# A nanobody against a winged helix-turn-helix regulator

The surface this nanobody covers is a patch of helices and adjoining loops on a winged helix-turn-helix transcriptional regulator from Lacticaseibacillus. It offers charged and hydrophobic side chains alongside exposed backbone.

Target sequence: MAYSSAQQEALKEFKQDIGHLNALSNTNRQRLIMMLGAAKNNSGVKVSDLADAIGLSQPATSHHLKRLKDIGMVASRHEGNMIYYYLTLDDTIARLERLASALRRQTEEYETGESQDS

Starting nanobody: QVQLVETGGGSVQAGDSLTLSCAASERISSDAQMGWYRQVPGKEREPVAALFLIDGFTNYADSVEGRFTISRDNAKNTMYLRMSSLKPEDTAVYYCAAIGIDEFGGLTSYWGQGTQVTVSS

The predicted pose of the binder on its target:
């Protein structure tokens, strides 16, 4: 079986982005991203406040935040003895855009047998 | 100013059921969550259940999952916690809360005064 160059590109993107896709599949992590997005201008949110808002224990909330931090979707800062989290989604957005472009190119190949500009 | 009032607490035997109610003085924003929290004297408050108003998603503490159900009456600004198969370990003061994150990253929260639930073995 031989894959086209568009298919090979898509497989490469899937492999490179599996960690990001897995992180986004969990509803509580999706909620944490939405809550952090409410805090404009990288204001950040304390982990204790996120735990209260999402209705999980602080250890469970921290576990989810660590999963997001490990792949670069969020970052943390310390102010005194408080830890604040904020969004850092630029790399994740770029990865999803690359995956979408590869899949679109494959779809265009099926429709015409040639690349299309659209 | 939003006010929350809990009702429905009381003393029951292990295995019994109770339903707690939380009436809000005005409509809570759909981008907030409402929830139940409990506290045993001398211990930290812990989450019990949460309901996200935008889509109805729920979270439960591991210790109550399968036994407790959080719900809301869309018409009445009232949230409920149906507690079944109660255990002595469920004894606590139960608080309802409405919670959101503001644009500055601060917590906007409203808390009730609490209602006592006592479960005897």
């Amino acid at each position: 079986m031989a894959y086209s160059s568009a298919q090979q590109e898509a497989l490469k993107e899937f492999k490179q982005d599996i960690g990001h896709l897995n992180a986004l599949s969990n509803t509580n992590r999706q909620r944490l991203i939405m809550m952090l997005g409410a805090a404009k201008n990288n204001s950040g949110v304390k982990v204790s406040d996120l735990a209260d808002a999402i209705g999980l224990s602080q250890p469970a909330t921290s576990h989810h935040l660590k999963r997001l931090k490990d792949i670069g979707m969020v970052a943390s800062r310390h102010e005194g003895n408080m830890i604040y989290y904020y969004l850092t989604l630029d790399d994740t957005i770029a990865r999803l855009e690359r995956l979408a472009s590869a899949l679109r190119r494959q779809t265009e190949e099926y429709e015409t047998g040639e690349s299309q500009d659209s | 100013q939003v006010q929350l009032v809990e009702t429905g607490g009381g003393s029951v035997q292990a295995g019994d059921s109770l339903t707690l109610s939380c009436a809000a003085s005005e409509r809570i924003s759909s981008d907030a969550q409402m929830g139940w929290y409990r506290q045993v004297p001398g211990k930290e408050r812990e989450p019990v259940a949460a309901l996200f108003l935008i889509d109805g998603f729920t979270n439960y503490a591991d210790s109550v999952e399968g036994r407790f159900t959080i719900s809301r009456d869309n018409a009445k600004n009232t949230m409920y916690l149906r507690m079944s198969s109660l255990k002595p370990e469920d004894t606590a003061v139960y608080y309802c809360a409405a919670i959101g994150i503001d644009e500055f990253g601060g917590l906007t929260s409203y808390w009730g005064q609490g209602t006592q639930v006592t479960v005897s073995s």

Residues are numbered sequentially along each chain, not by an antibody scheme. All structures and binding outcomes here are computed predictions, not measurements. Each variant is built on and compared with the template, the best design so far.

## CDR2 and the target surface around Arg31

The first swap is D55T, in the binder's CDR2, where Asp55 forms a salt bridge with the target's Arg31. The predicted effect on affinity is strongly detrimental. The variant has no reliable pose, so its contacts cannot be read. Threonine is uncharged, and losing the charge pair may be the cause.

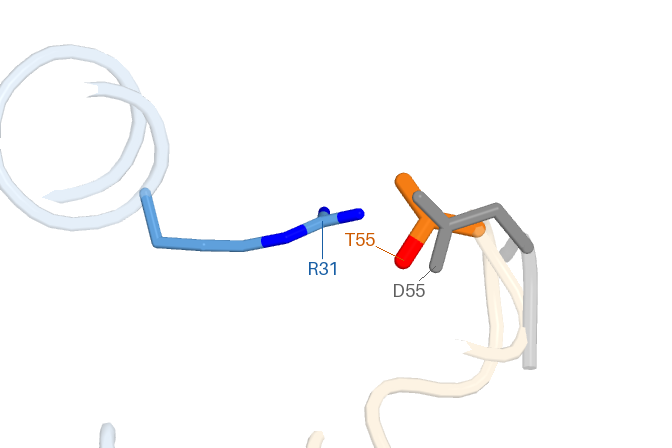
D55T overlaid on the template pose beside target Arg31, with the old side chain gray, the new one orange and target residues blue. Each close-up shows one of several predicted models, with close polar atoms joined by dashes; the description keeps to bonds found in a majority of the models.

F52L changes the CDR2 phenylalanine that rests against the target's Arg31, Met35 and Ile54. With leucine in place, the modelled binder falls far short of the template and finds no convincing position. Hydrophobicity alone seems insufficient, perhaps because a flat ring covers this surface better and can lie against arginine.

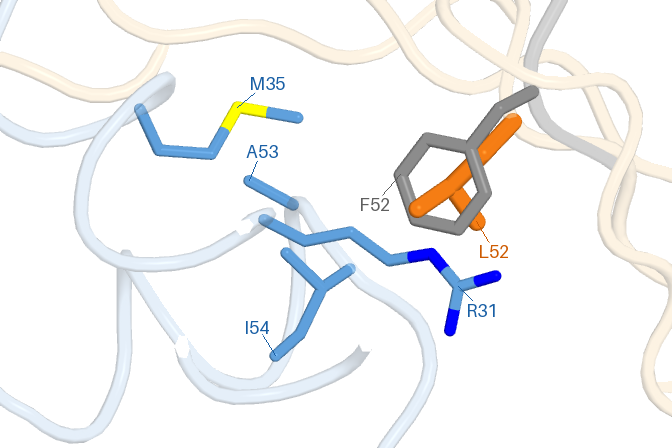
F52L with target Arg31, Met35, Ala53 and Ile54.

The next variant pairs N59L with D102M. Asn59, in CDR2, hydrogen-bonds to the target's Asn28 and Ile54 backbone and lies against its Leu56, while Asp102, in CDR3, only grazes target Ala38 and Ala39. Following these swaps, the binder is expected to hold much less tightly, and its placement is uncertain. Leucine cannot make the amide's hydrogen bonds, though either swap could contribute.

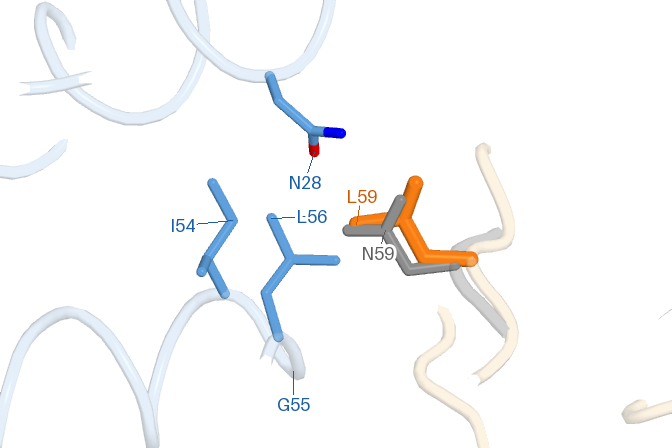
N59L overlaid on the template pose, with target Asn28, Ile54, Gly55 and Leu56.

D55Q and F57Y alter the binder's partner for Arg31 and the CDR2 ring that leans on target Thr27 and Asn28. Once both are in the sequence, predicted affinity is far lower, with no dependable pose. Glutamine removes the charge, as threonine did, but tyrosine's added hydroxyl may also matter.

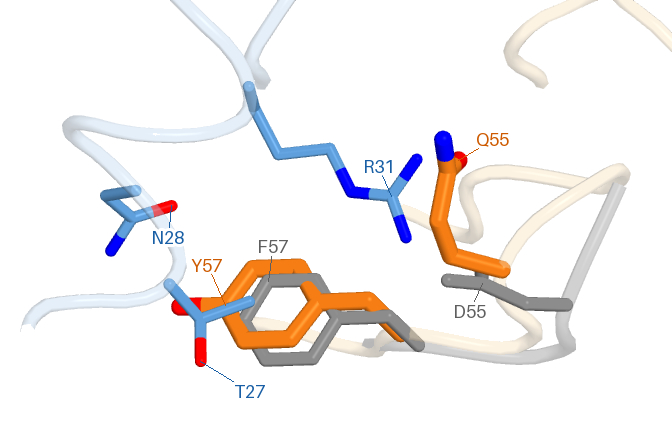
D55Q and F57Y overlaid on the template pose, with target Thr27, Asn28 and Arg31.

## The edge of CDR3 and the CDR2 face

F104Y adds a hydroxyl to a CDR3 ring that brushes the target loop at Ser43 and Gly44. The computed binding outcome, relative to the template, is a wash. Tyrosine makes the same glancing contact, so its hydroxyl probably finds little to do. The swap is not kept.

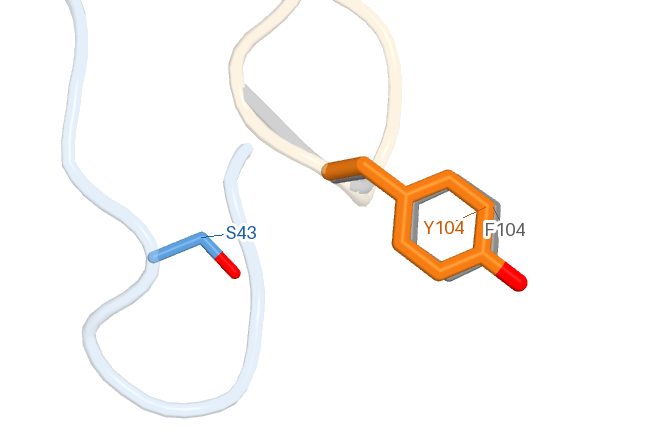
F104Y beside target Ser43.

N59R with D102F replaces the binder's amide facing target Asn28 and Ile54, and its aspartate near target Ala38. This variant is predicted to bind much more weakly than the template and has no settled pose. Arginine can donate hydrogen bonds but may be too long for the site; the phenylalanine's share is unknown.

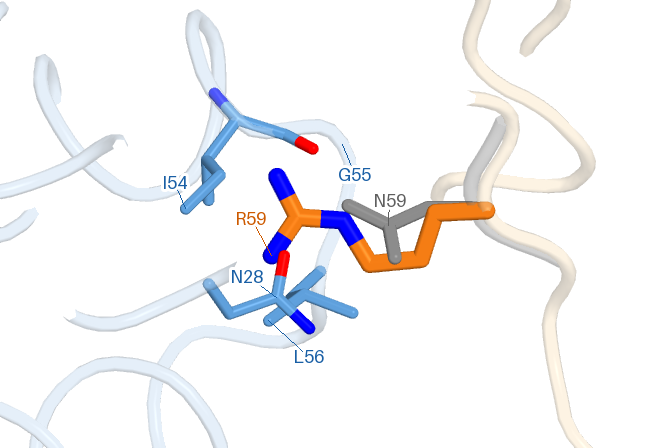
N59R overlaid on the template pose, with target Asn28, Ile54, Gly55 and Leu56.

F52E and N59F together exchange the binder's ring against Arg31 and its hydrogen-bonding asparagine. The expected effect on affinity is severely harmful, and no credible complex emerges. Glutamate might pair with arginine, but the swaps plausibly put charge on a hydrophobic patch and a nonpolar ring against polar partners.

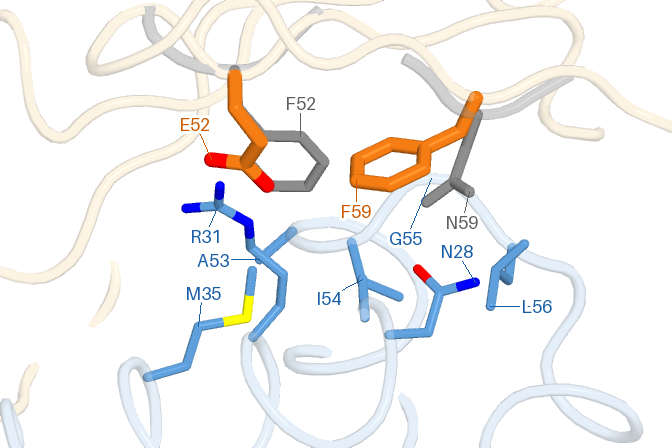
F52E and N59F overlaid on the template pose, with target Asn28, Arg31, Met35 and Ile54.

F57G strips away the CDR2 side chain that lies on target Thr27 and Asn28. With glycine in place, the binder appears in the model to outbind the template. Gly57 scarcely reaches Arg31, and the binder's Phe52 loses its packing on target Met35, so the contacts do not explain the gain. Glycine may relieve crowding or let the loop turn more easily. This variant becomes the template.

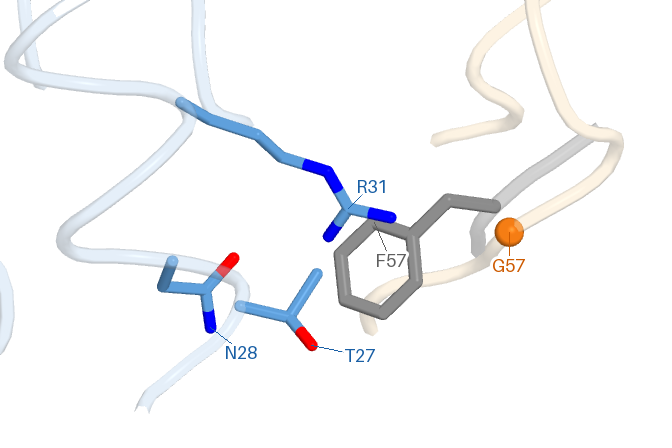
F57G with target Thr27, Asn28 and Arg31.

Q33Y comes with F52D. Gln33, in CDR1, hydrogen-bonds to the backbone of target Asp52 and Ala53 and sits against Ala53; the binder's Phe52 now covers target Arg31 and Ile54. Following these swaps, predicted binding is much looser, without a trustworthy pose. Losing the ring could suffice, given F52L, although tyrosine may also crowd the target backbone.

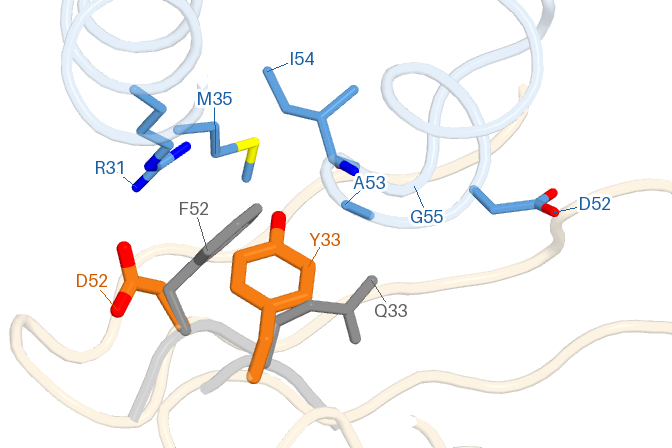
Q33Y and F52D overlaid on the template pose, with target Arg31, Asp52, Ala53 and Ile54.

## Contacts with Lys40, Asn28 and the helix ending at Ile54

E103I changes a CDR3 glutamate that meets the target's Lys40 through a backbone-to-backbone hydrogen bond, packing and a salt bridge. Once isoleucine is present, computed affinity is essentially unchanged. The salt bridge goes, but the backbone bond and packing remain, and the binder's Ile101 and Leu107 gain contact with target Asp49 and Asp52, respectively. The charge thus seems dispensable or compensated. The template keeps glutamate.

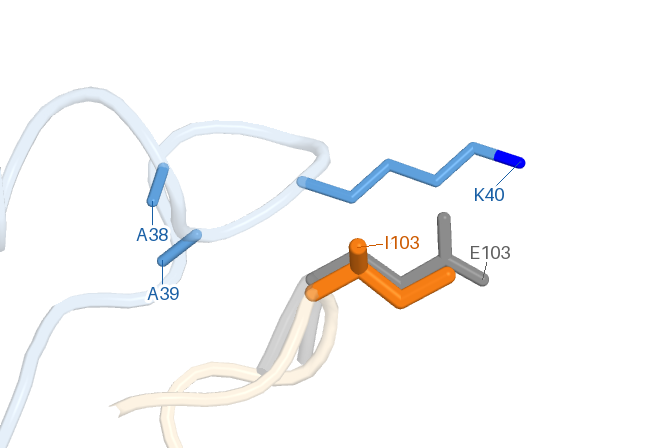
E103I with target Ala38, Ala39 and Lys40.

N59Y, made alone, replaces the CDR2 amide bonded to target Asn28 and the Ile54 backbone. The predicted outcome against the template is a loss. Tyr59 makes no lasting contact, and the framework suffers too: Tyr37 loses its bond to the target's Asp52 backbone, and Pro47 leaves target Gly55 and Leu56. The binder's Ile54, Ile101 and Leu107 gain packing on target Met34, Asp49 and Asp52, respectively, apparently without making up the difference. Asparagine probably helps seat this whole face.

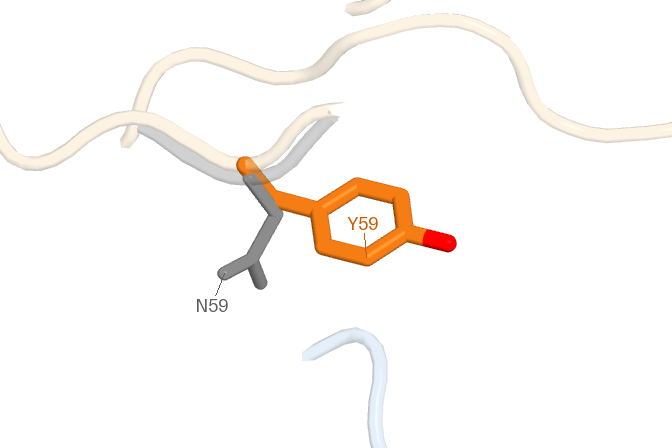
N59Y with the earlier binder overlaid on the new pose, and no target residue near enough to draw.

F52E is next combined with N59R, replacing the binder's ring on Arg31 and its amide beside Asn28 with charged groups. This variant is expected to bind far less tightly than the template, and the model cannot place it reliably. Lost packing and lost hydrogen bonds are both plausible causes.

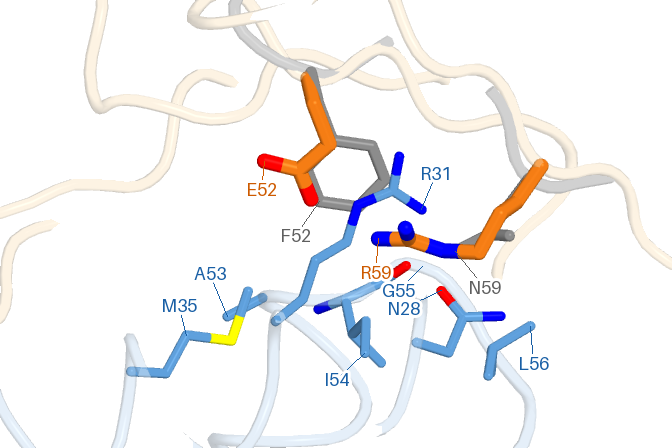
F52E and N59R overlaid on the template pose, with target Asn28, Arg31, Met35 and Ile54.

G57L restores bulk where the binder's glycine just skims target Arg31. The modelled effect on affinity is unfavorable. Leucine makes only faint contact with target Thr27 and Arg31. As with phenylalanine, a large side chain here seems to cost more in room or loop freedom than it returns.

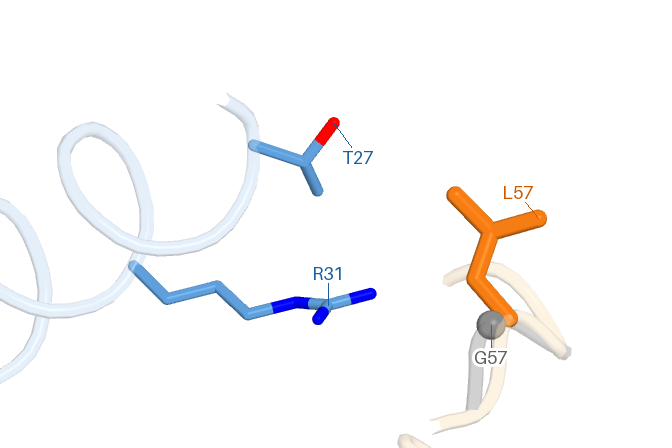
G57L with target Thr27 and Arg31.

I101T and L107G shrink two CDR3 side chains: Ile101 nestles against target Met35, Val45 and Ala53, and Leu107 against target Asp49. With both in place, the binder is predicted to underperform the template. Thr101 merely grazes target Ala38, Gly107 has no stable contact, and the binder's Glu103 loses its backbone bond to Lys40, although Phe104 settles onto target Ala39. Reduced hydrophobic packing probably shifts the loop, but the swaps cannot be judged separately.

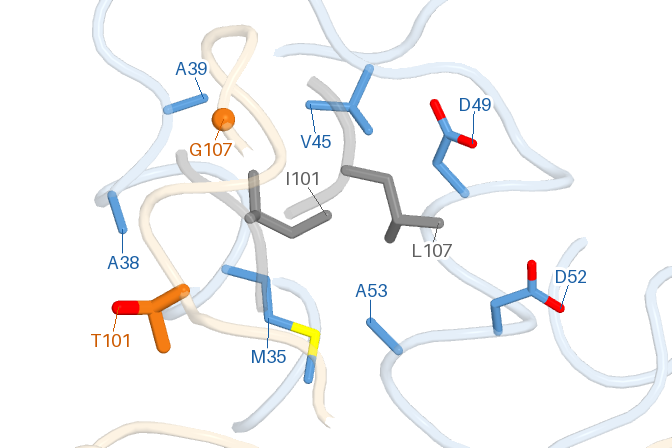
I101T and L107G with target Met35, Ala38, Val45, Asp49 and Ala53.

N59T and D102E shorten the binder's hydrogen-bonding residue near Asn28 and lengthen its acid near Ala38 and Ala39. Following these swaps, computed binding is much weaker. Thr59 only brushes target Asn28 and Ile54 through Leu56, and Glu102 holds no steady contact. Threonine, though polar, may lack the amide's reach and geometry; the glutamate could also contribute.

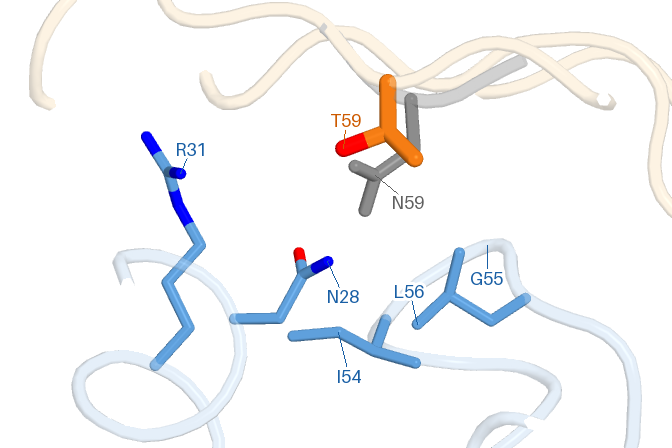
N59T with target Asn28, Arg31, Ile54, Gly55 and Leu56.

F52S with G57R removes the binder's ring on target Arg31 and Ile54 and replaces the glycine at the fringe of Arg31. Once both are present, expected affinity falls steeply and the pose is unresolved. Serine probably leaves a gap, while the new arginine may be crowded or repelled by the target's own.

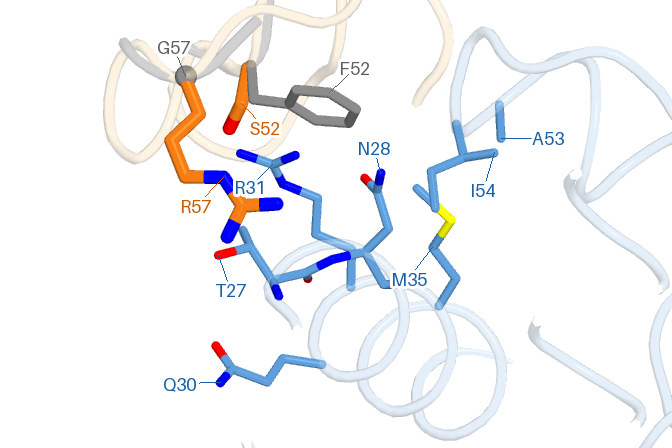
F52S and G57R overlaid on the template pose, with target Thr27, Asn28, Arg31, Met35 and Ile54.

F52Q and N59L make the binder's ring position against Arg31 polar and its amide position beside Asn28 nonpolar. The predicted outcome is a large loss relative to the template, with no well-defined complex. Each site likely receives unsuitable chemistry, consistent with the single swaps at these positions.

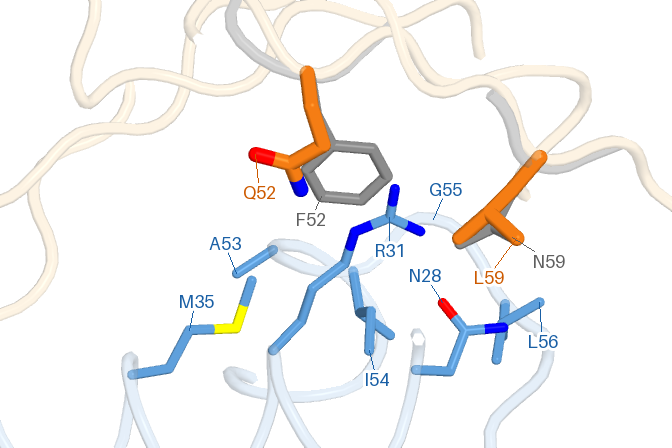
F52Q and N59L overlaid on the template pose, with target Asn28, Arg31, Met35 and Ile54.

## CDR1 and the CDR3 rim

Q33T is paired with F104Y. The binder's Gln33 bonds to the backbone of target Asp52 and Ala53, while Phe104 lightly touches target Ser43 and Gly44. This variant is predicted to bind more tightly than the template and replaces it. Thr33 keeps the hydrogen bond and packing with Ala53 but gives up the bond to Asp52; Tyr104 remains peripheral. F104Y alone was neutral, which points toward threonine, perhaps because a shorter side chain has less freedom to lose on binding. That test used an earlier template, however, so a joint effect remains possible.

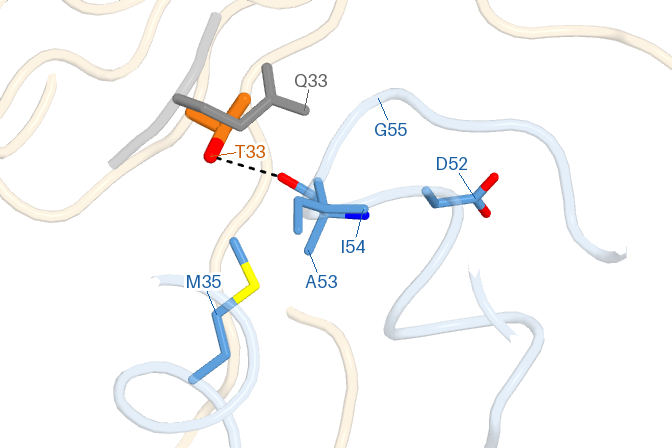
Q33T with target Met35, Asp52, Ala53, Ile54 and Gly55.

S30R and E103I change a CDR1 serine with no persistent target contact and the CDR3 glutamate lying along target Lys40. No appreciable effect on affinity is expected. Arg30 also stays clear of the target, and Ile103 preserves the backbone bond and packing, so the interface probably changes little. Neither swap is kept.

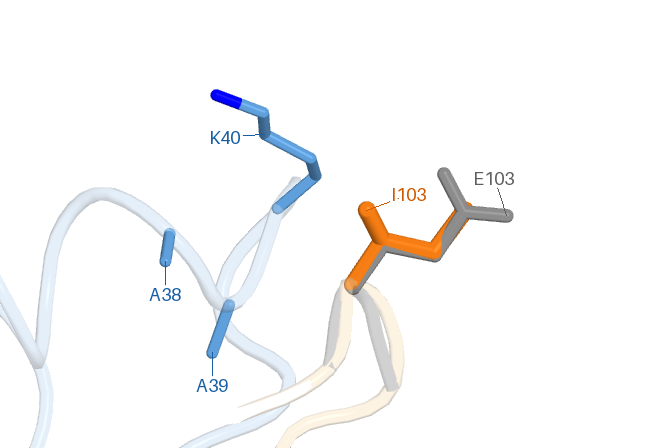
E103I with target Ala38, Ala39 and Lys40.

## The interface as a whole

The best design carries Q33T, F57G and F104Y. It is predicted to bind better than the starting nanobody, with moderate confidence in the modelled interface.

Final sequence: QVQLVETGGGSVQAGDSLTLSCAASERISSDATMGWYRQVPGKEREPVAALFLIDGGTNYADSVEGRFTISRDNAKNTMYLRMSSLKPEDTAVYYCAAIGIDEYGGLTSYWGQGTQVTVSS

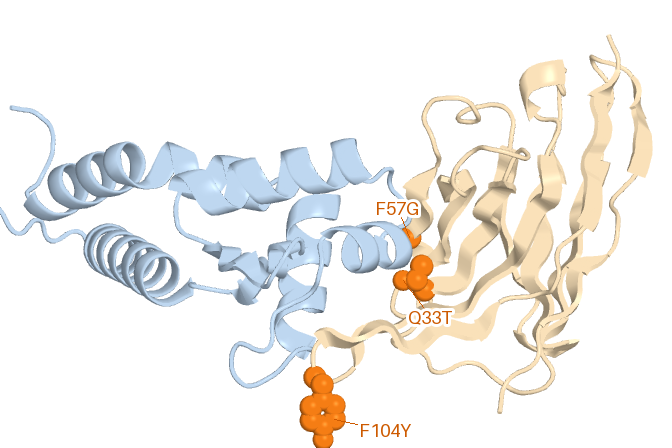
The final complex, with the target pale blue, the binder pale orange and side chains that differ from the start as orange spheres.

The predictions favor keeping the binder's Phe52 over target Arg31, Met35 and Ile54, and its Asn59 bonded to target Asn28 and the Ile54 backbone. Every variant altering either fares worse, although most carry a second swap. Asp55 is also worth retaining, even though its starting salt bridge is not evident in the final model. Position 57 does best as glycine, and a compact polar threonine suits position 33 beside target Ala53.

In CDR3, the models favor hydrophobic bulk at Ile101 and Leu107, taken together, against target Val45, Ala53 and Asp49. The binder's Ile99, Tyr37 and Pro47 add contacts along target Asp52 to Leu56 but were never varied. Position 103 grips target Lys40 through backbone and packing, and positions 30 and 104 tolerate the swaps tried. The changes to avoid, on these predictions, are losing the ring at 52 or the amide at 59, neutralizing 55, adding bulk at 57 and trimming the hydrophobic side chains of CDR3.